# Mutations in a minibinder against bacterial guanylate kinase

Target sequence: MSIGKIIVICAPSGTGKSTLIKKVKAEFTELIESVSYTTRPIREGEQNGVAYNFIDEKTFLEMKDDNEFLEWAKVHSNYYGTSKSFVESELEKGKNLLFDLDVQGADSFKAYFGDKAQIIFIAPPSIVELEKRLRGRGTDSTGVIQIRLENAKREVLRKDDYDFCVKNEELEVAFNDLKDVITKILNS

Starting minibinder sequence: MSKFTNEELAQKYYEYLKKDGYTDVQIYGVRSKRRRDALEDIVLENGLTIEDNKAVIDDIENQ

Folding the sequences together gives this model.
Amino acid sequence: MSIGKIIVICAPSGTGKSTLIKKVKAEFTELIESVSYTTRPIREGEQNGVAYNFIDEKTFLEMKDDNEFLEWAKVHSNYYGTSKSFVESELEKGKNLLFDLDVQGADSFKAYFGDKAQIIFIAPPSIVELEKRLRGRGTDSTGVIQIRLENAKREVLRKDDYDFCVKNEELEVAFNDLKDVITKILNS
Amino acid sequence: MSKFTNEELAQKYYEYLKKDGYTDVQIYGVRSKRRRDALEDIVLENGLTIEDNKAVIDDIENQ
């Protein structure tokens, strides 16, 4: 049994990655999703070890200080982190893992795991089309839209830094391209 | 009120992260699931329900 692989999907804000991720999960049911650690209190209907590994802040900070996380962040009121040992253990078992990360998280995974991590960048059709989508929603101010576009421009300039690139112009075409890339990774 | 407008909730999220020292780049780079959790926390902290605000949260997340 060979060592498993890590599939990372990353994209600029507003590219529509979440819909593609849902389709990938439905198509590739064998891919393991890492269950993050969080200090957020468990909510009604959630199960520990399924949604998150729910821990208190003291425990989280001890794990952080012990270098137990591949990545972590504090978002609003709560900490979130990805366990090094969980990911390494699943890879050793030959399991393939799926991660939905930002560009910085993707970079960290590639640096840590090397060729075991295969990064797929989801690109918008163009910056012009991305701007049109953001303005058409009407939820962001002009200033916020400009900030999001500048971030996206910077991230798109890096598209050739990643292992694969899939353009999300038409959802079904993009998903078929994404399926082909993932199948290639899994067979490599 | 029973729910935020999209702009109200998005603005509160932005302001809270700025107060915590996030740059604009970092705010708009927060991972989708973590951002959703934070939006839900803000809704609850304001005495509202996630159910009444689900459509607003989904719209912010699908951009």

The site on guanylate kinase combined a strand-and-loop region spanning E71 to T82, loops bearing R40, R43 and Y52, and the segment from D100 to D102. It also included target S13, G14 and S18, and a largely helical stretch from R137 to N151. The 63-residue binder met this surface mainly through helices 2 and 3 and their adjoining loops, with further contacts from helix 1 and the C terminus.

All structures and binding effects described here were computed, not measured. Each design was made from, and compared with, the best design up to that point, called the current lead.

## G29N

Predicted affinity after G29N stood about level with that of the starting design. In binder helix 2, G29 had only grazed target D102, whereas asparagine hydrogen-bonded to target N151 and E155. There appeared to be room for a small polar side chain, although its new bonds may only have repaid the cost of shedding water. The mutation was not kept.

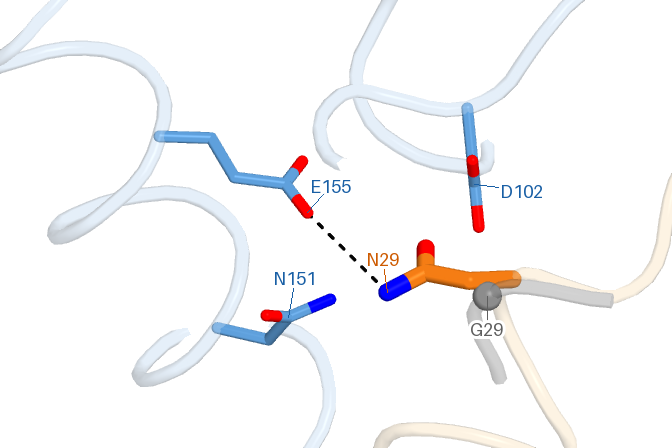
G29N is shown with the old side chain in gray, the new one in orange, and target D102, N151 and E155 in blue. The close-ups each come from a single predicted structure, whose polar contacts are dashed; a bond that most other predictions lack is treated as absent in the text.

## N6E/S32N/E61A

The modeled complex suggested that N6E/S32N/E61A tightened binding, and this design became the current lead. In binder helix 1, E6 kept the asparagine's packing against target T139 and added a salt bridge to target R137. Binder position 32, in helix 3, exchanged a marginal contact with target D100 for one with target S18, while position 61, in helix 4, lost its faint contact with S18. Binder R31 also let go of the target D100 backbone and L101. Pairing an acid with the arginine was a plausible source of the gain, but none of the mutations was tested alone.

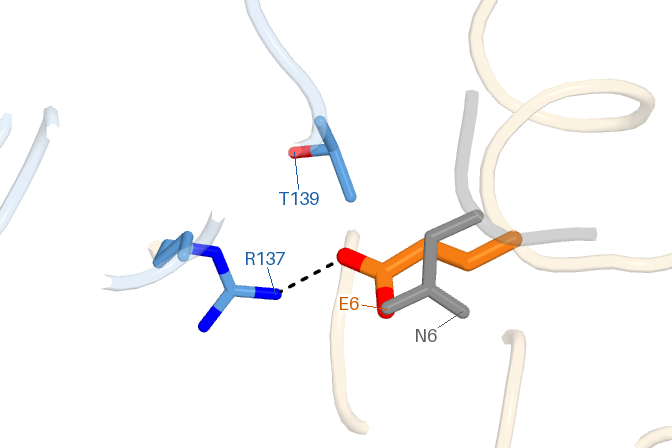
N6E is shown with target R137 and T139.

## L44W

L44W brought a decline in computed affinity from the current lead and was discarded. At this position in binder helix 3, leucine and tryptophan alike made only glancing contact with target R43. The larger ring gained no steady interaction, and the contacts did not explain the decline.

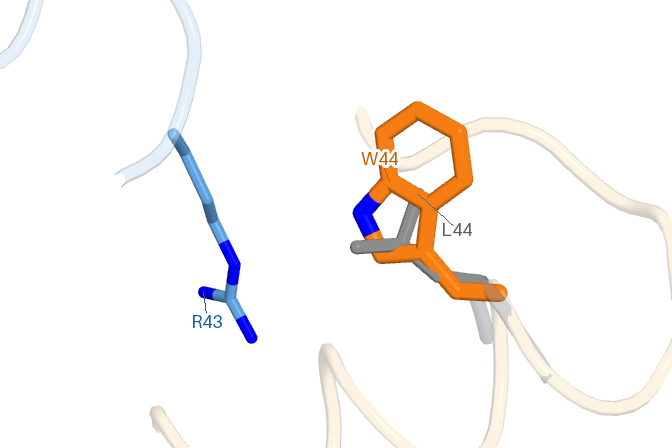
L44W is shown beside target R43.

## R34M/E45K/N62S

Against the current lead, R34M/E45K/N62S was predicted to bind more weakly and was not retained. Its placement on the target was too uncertain to assign new contacts. In the lead, binder R34 in helix 3 formed a salt bridge with target E71 and lay against V75 and Y80. Binder E45, in the same helix, hydrogen-bonded to target H76 and S77, while binder N62 in helix 4 only skimmed target G16 and S18. Removing one charge and reversing another could have disrupted the polar contacts of helix 3, although the individual effects were not separated.

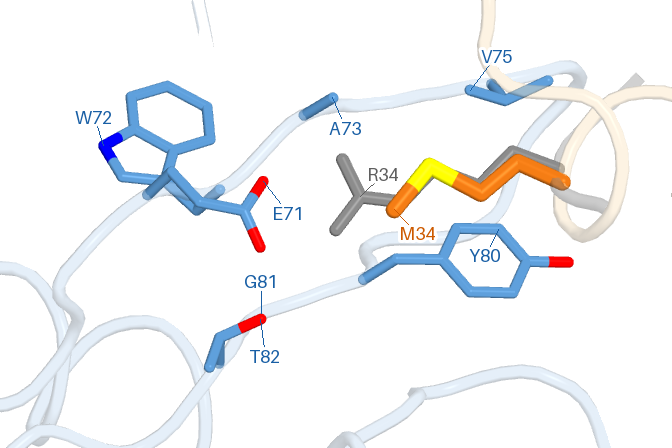
R34M is shown among target residues including E71, V75 and Y80.

## I50Q

Binding of the I50Q variant was expected to be weaker than the current lead's, so isoleucine stayed. I50, in binder helix 4, had rested against target R43, which glutamine scarcely reached. Binder D37 gained hydrogen bonds to target R43 and Y80, but binder R34 lost its packing on target V75. A branched hydrophobic residue may have suited the aliphatic part of target R43 better than an amide did.

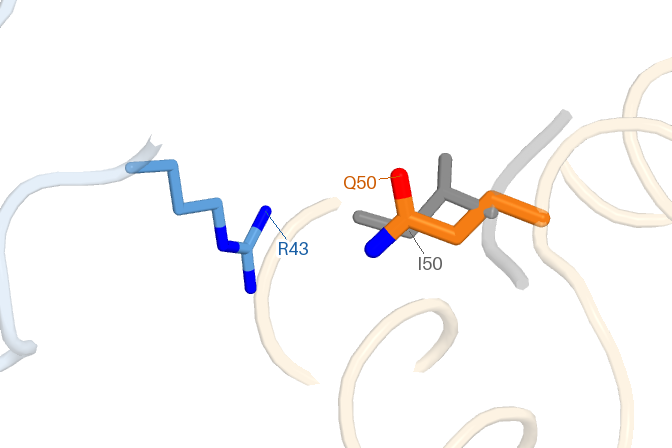
I50Q is shown beside target R43.

## V30M

Predicted affinity after V30M fell below that of the current lead, and valine was retained. From the loop after binder helix 2, V30 had packed against target V75, whereas methionine only brushed V75 and D102. Binder L17 and R34 also lost their packing on target H76 and V75, respectively. New contacts from binder D20, R31 and Q63 to target H76, L101 and S13, in that order, did not compensate. Compact valine probably fitted this hydrophobic spot better than a long, flexible chain.

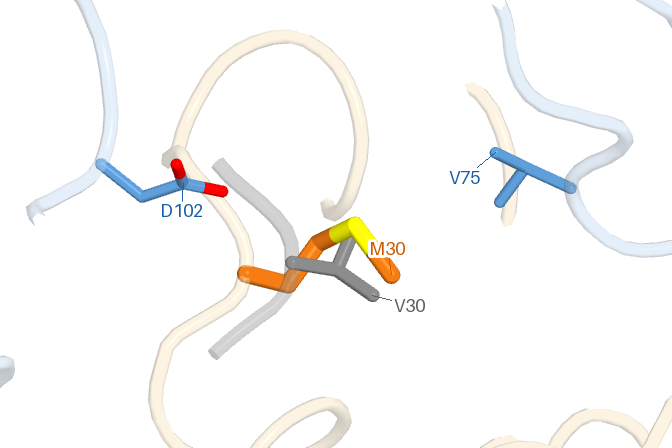
V30M is shown with target V75 and D102.

## Y28A

Modeling suggested that Y28A loosened binding relative to the current lead, and it was dropped. The tyrosine in binder helix 2 had lain against target V144 and R148, while alanine made only a slight contact with target S13. Binder R31 regained its packing on target L101, but this apparently could not replace a broad aromatic face covering the target helix.

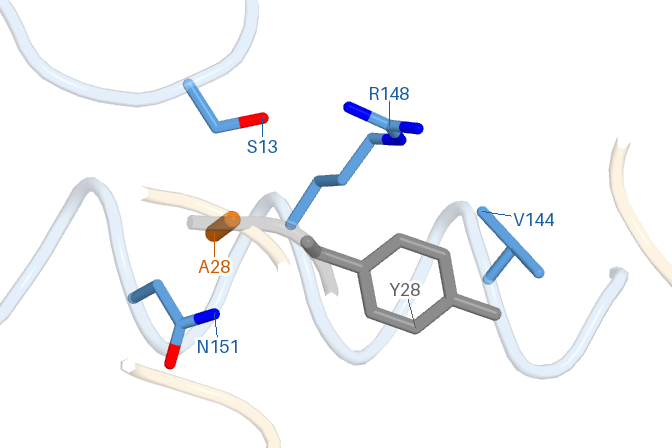
Y28A is shown with target S13, V144, R148 and N151.

## Y16Q

For Y16Q, computed affinity declined from that of the current lead, which was left unchanged. Glutamine in binder helix 1 packed against target H76, as tyrosine had, and binder D37 gained a hydrogen bond to target Y80. No lost contact accounted for the result.

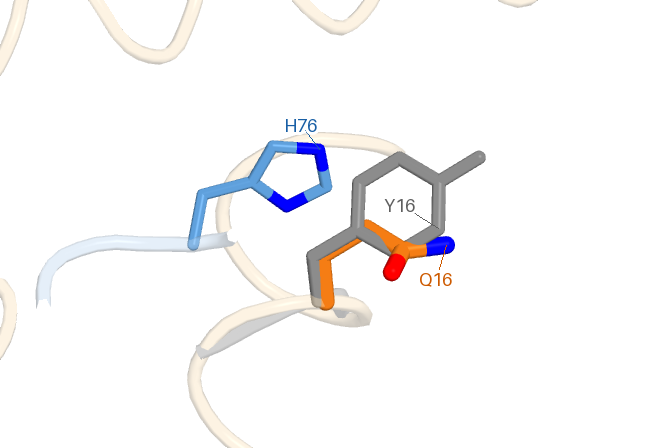
Y16Q is shown beside target H76.

## G29Y/E45W/Q63M

Compared with the current lead, G29Y/E45W/Q63M was predicted to be the weaker binder and was set aside. No reliable binding orientation emerged for it. In the lead, binder G29 lay lightly against target S13 and D102, and the terminal Q63 made only passing contacts, including with target R137. Binder E45 hydrogen-bonded to target H76 and S77. Crowding at position 29 or loss of the carboxylate at 45 could have contributed, but neither was isolated.

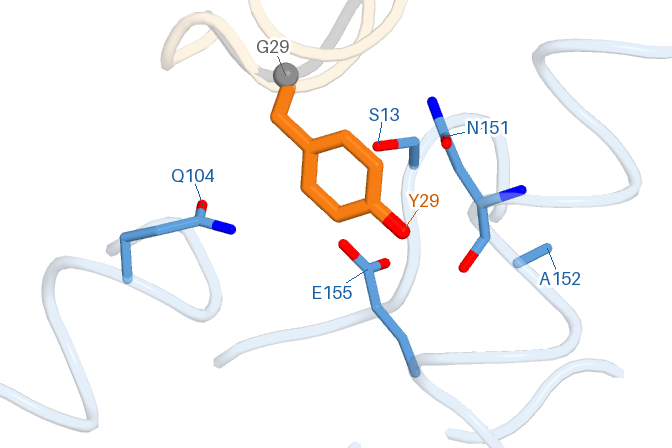
G29Y is laid onto the earlier design's pose, with target S13, Q104, N151, A152 and E155.

## Y16S

The Y16S variant was expected to bind far more strongly than the current lead, and it took over as lead. Serine kept the contact between binder helix 1 and target H76 and added a hydrogen bond to that residue. Nearby, binder D20 gained hydrogen bonds to the backbone of target H76 and S77. The backbone of binder V25 also bonded to target N151, while binder K33 lost its packing on target Y52.

Since glutamine had lowered predicted affinity here, polarity alone was an unlikely explanation. The short serine may have placed its hydroxyl suitably while letting the helix settle closer to the target loop than either longer residue allowed.

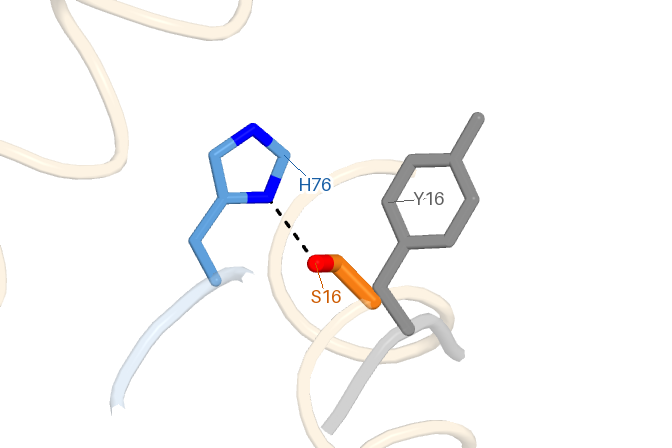
Y16S is shown beside target H76.

## R31Q

Predicted affinity after R31Q remained roughly level with that of the current lead, and arginine was kept. In the loop before binder helix 3, R31 had formed salt bridges with target E71 and D102 and packed against L101 and D102. Glutamine retained only the D102 packing. Elsewhere, binder K33 gained contacts with the target A51 backbone and Y52, and binder S16 lost its packing on target H76. The salt bridges may have contributed little net energy, or the K33 contacts may have offset their loss.

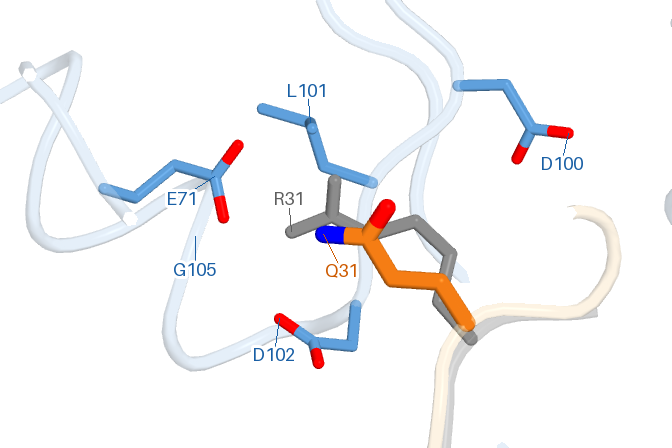
R31Q is shown with target E71, D100, L101, D102 and G105.

## Y22W/R31N/D37M

The modeled complex indicated that Y22W/R31N/D37M greatly loosened binding versus the current lead, and the design was rejected. Binder loop residue W22 kept a hydrogen bond to the target K74 backbone but no longer packed against that residue. Binder N31 stayed against target L101 and D102 without the arginine's salt bridges.

In binder helix 3, D37 had engaged target R40, R43, Y52 and Y80, including a salt bridge to R40 and a hydrogen bond to Y52. Methionine kept only the Y80 packing. Binder D41 picked up polar contacts with target R40 and Y80, but binder V30 and R34 came away from target V75. An acid seemed well matched to this arginine-and-tyrosine patch, although the decline could not be assigned to D37M alone.

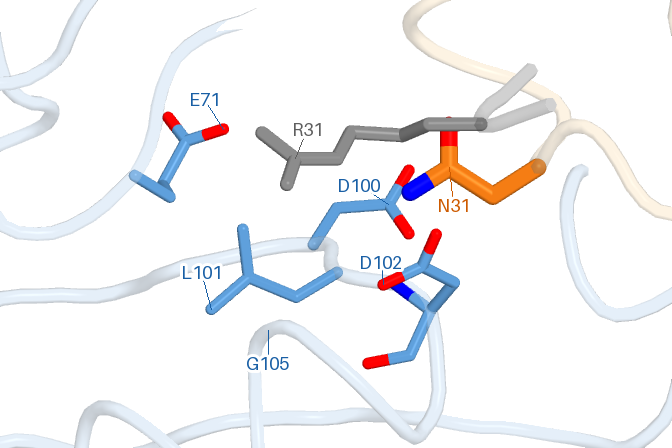
R31N is shown with target E71, D100, L101, D102 and G105.

## Y22F

Y22F lowered computed affinity relative to the current lead and was not adopted. Phenylalanine in the binder loop still packed against target K74 but lost the hydrogen bond to its backbone, while binder K33 regained contact with target Y52. Because the mutation removed only a hydroxyl, the result pointed to that hydrogen bond as a useful part of the interface.

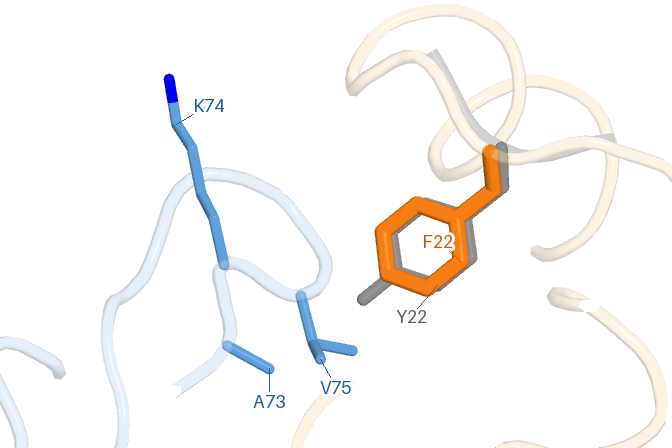
Y22F is shown with target A73, K74 and V75.

## Y22E/Y28W/G29H

Against the current lead, Y22E/Y28W/G29H was predicted to bind far more weakly and was discarded. Binder E22 hardly reached target K74, losing the tyrosine's packing and hydrogen bond. In binder helix 2, W28 still covered target V144 and R148 but lost contact with I147 and S13, while H29 packed against target N151 and E155 and hydrogen-bonded to E155. Binder D20 lost its bonds to the target H76 and S77 backbone, and binder R31 traded its salt bridge with target D102 for a bond to the D100 backbone. A poorer fit along target K74 to S77 was a plausible cause, although each mutation's share remained unknown.

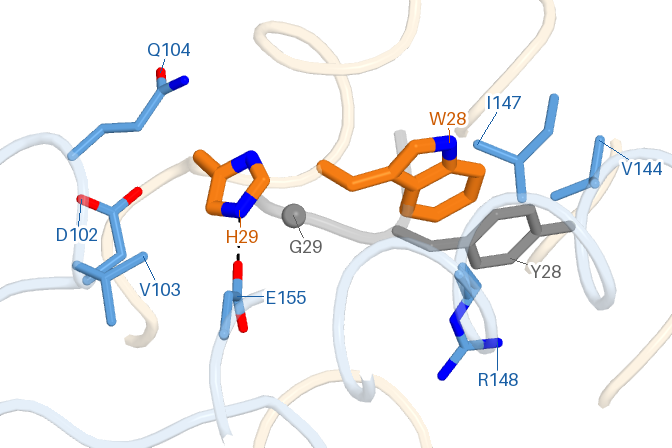
Y28W and G29H are shown among target residues including D102, V144, I147, R148 and E155.

## Y22W

For Y22W alone, binding was expected to be weaker than the current lead's, and tyrosine stayed. Tryptophan packed against target V75 instead of holding K74. Binder D20 lost its hydrogen bonds to the target H76 and S77 backbone, and binder S16 lost its H76 packing, although binder K33 gained contact with target Y52. Together with Y22F, this suggested that the position favored both the size of tyrosine and its hydroxyl.

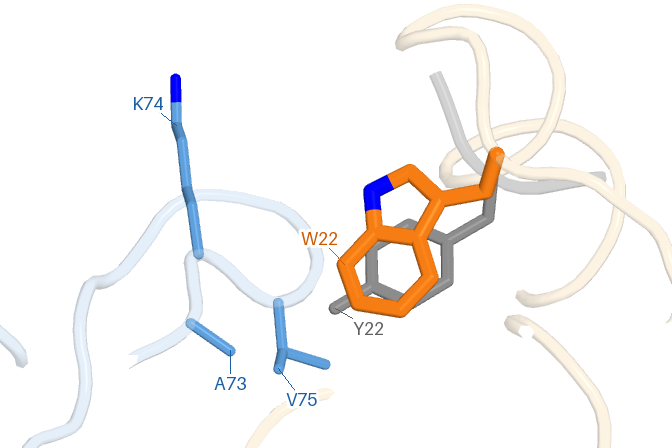
Y22W is shown with target A73, K74 and V75.

## Y14R

Predicted affinity after Y14R stood above that of the current lead, and the mutation was carried forward. Y14, in binder helix 1, had made no lasting contact with the target. Arginine formed a salt bridge with target D140 and a hydrogen bond to the T139 backbone. Binder Y28 shifted from target V144 to pack on S13 and hydrogen-bond to D140, and binder V25 exchanged its backbone bond to target N151 for packing. The long cationic side chain probably helped by reaching an acidic loop that tyrosine had left unengaged.

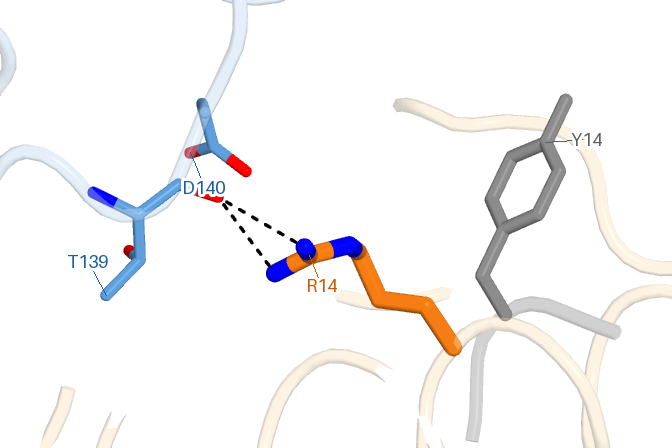
Y14R is shown with target T139 and D140.

## D24F

The model suggested that D24F loosened binding relative to the current lead, so aspartate was retained. In the loop before binder helix 2, D24 had only grazed target V144, whereas phenylalanine packed against it. However, binder Y28 lost its packing on target S13, and binder R31 lost a hydrogen bond to target T82. The added hydrophobic contact may have come at the expense of the fit elsewhere.

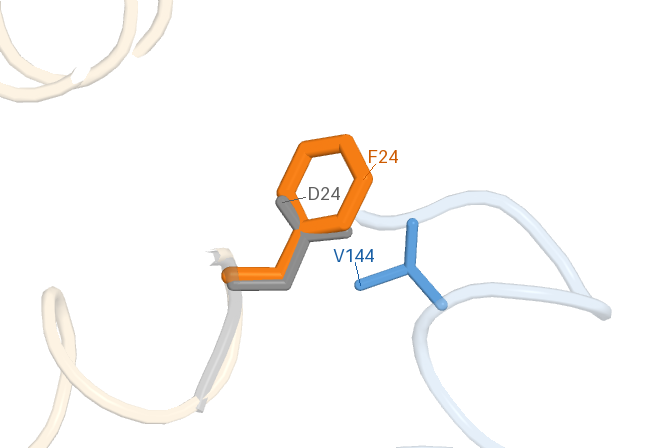
D24F is shown beside target V144.

## E40S

E40S produced no clear departure in computed affinity from the current lead and was not kept. In binder helix 3, E40 had packed against target R43 and formed a salt bridge with it, while serine made little contact. Binder D37 gained a salt bridge to the same arginine, and binder E45 gained packing on target H76. A neighboring acid thus appeared able to cover for the lost charge.

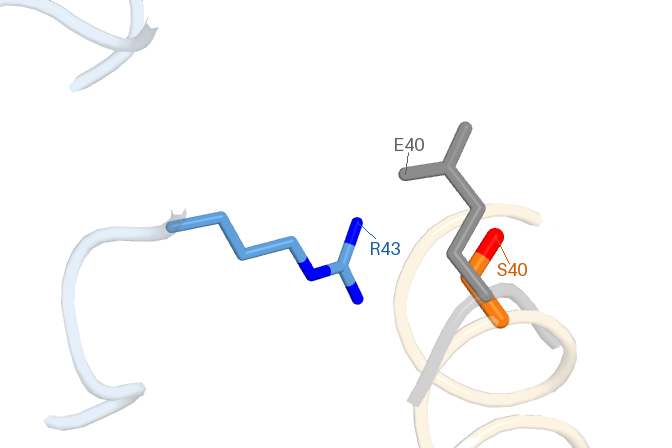
E40S is shown beside target R43.

## The final design and the target's preferences

The best design overall was N6E/Y14R/Y16S/S32N/E61A. It was predicted to bind far better than the starting design, and its interface was modeled with confidence.

Final sequence: MSKFTEEELAQKYRESLKKDGYTDVQIYGVRNKRRRDALEDIVLENGLTIEDNKAVIDDIANQ

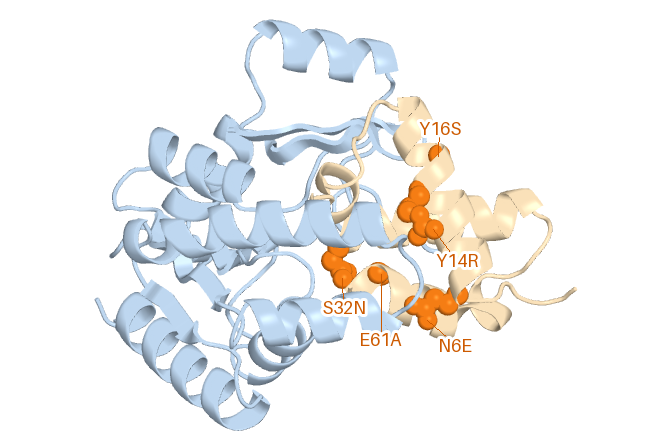
The final complex is shown with the target in pale blue, the binder in pale orange, and the side chains that differ from the start as orange spheres.

The predictions favored a close fit along target K74 to S77. On the binder, this meant a small hydrogen-bonding serine at 16, tyrosine at 22 and compact valine at 30, accompanied by polar contacts from D20 and E45. They also favored tyrosine over alanine at binder position 28, against target R148, and hydrophobic isoleucine over glutamine at 50.

Elsewhere, the models favored complementary charge, most clearly binder R14 opposite target D140. The pairings of binder E6, R34 and D37 with target R137, E71 and R40, respectively, fitted this pattern but were tested only in combined mutations. Not every polar contact mattered equally, since binder R31Q, E40S and G29N each left predicted affinity about the same.

The predictions argued against larger hydrophobic residues at binder positions 22, 24, 30 and 44, against glutamine at 16, and against removing the hydroxyl of Y22. They also suggested caution at binder E45, because both combinations that replaced it left the binder without a dependable orientation on the target.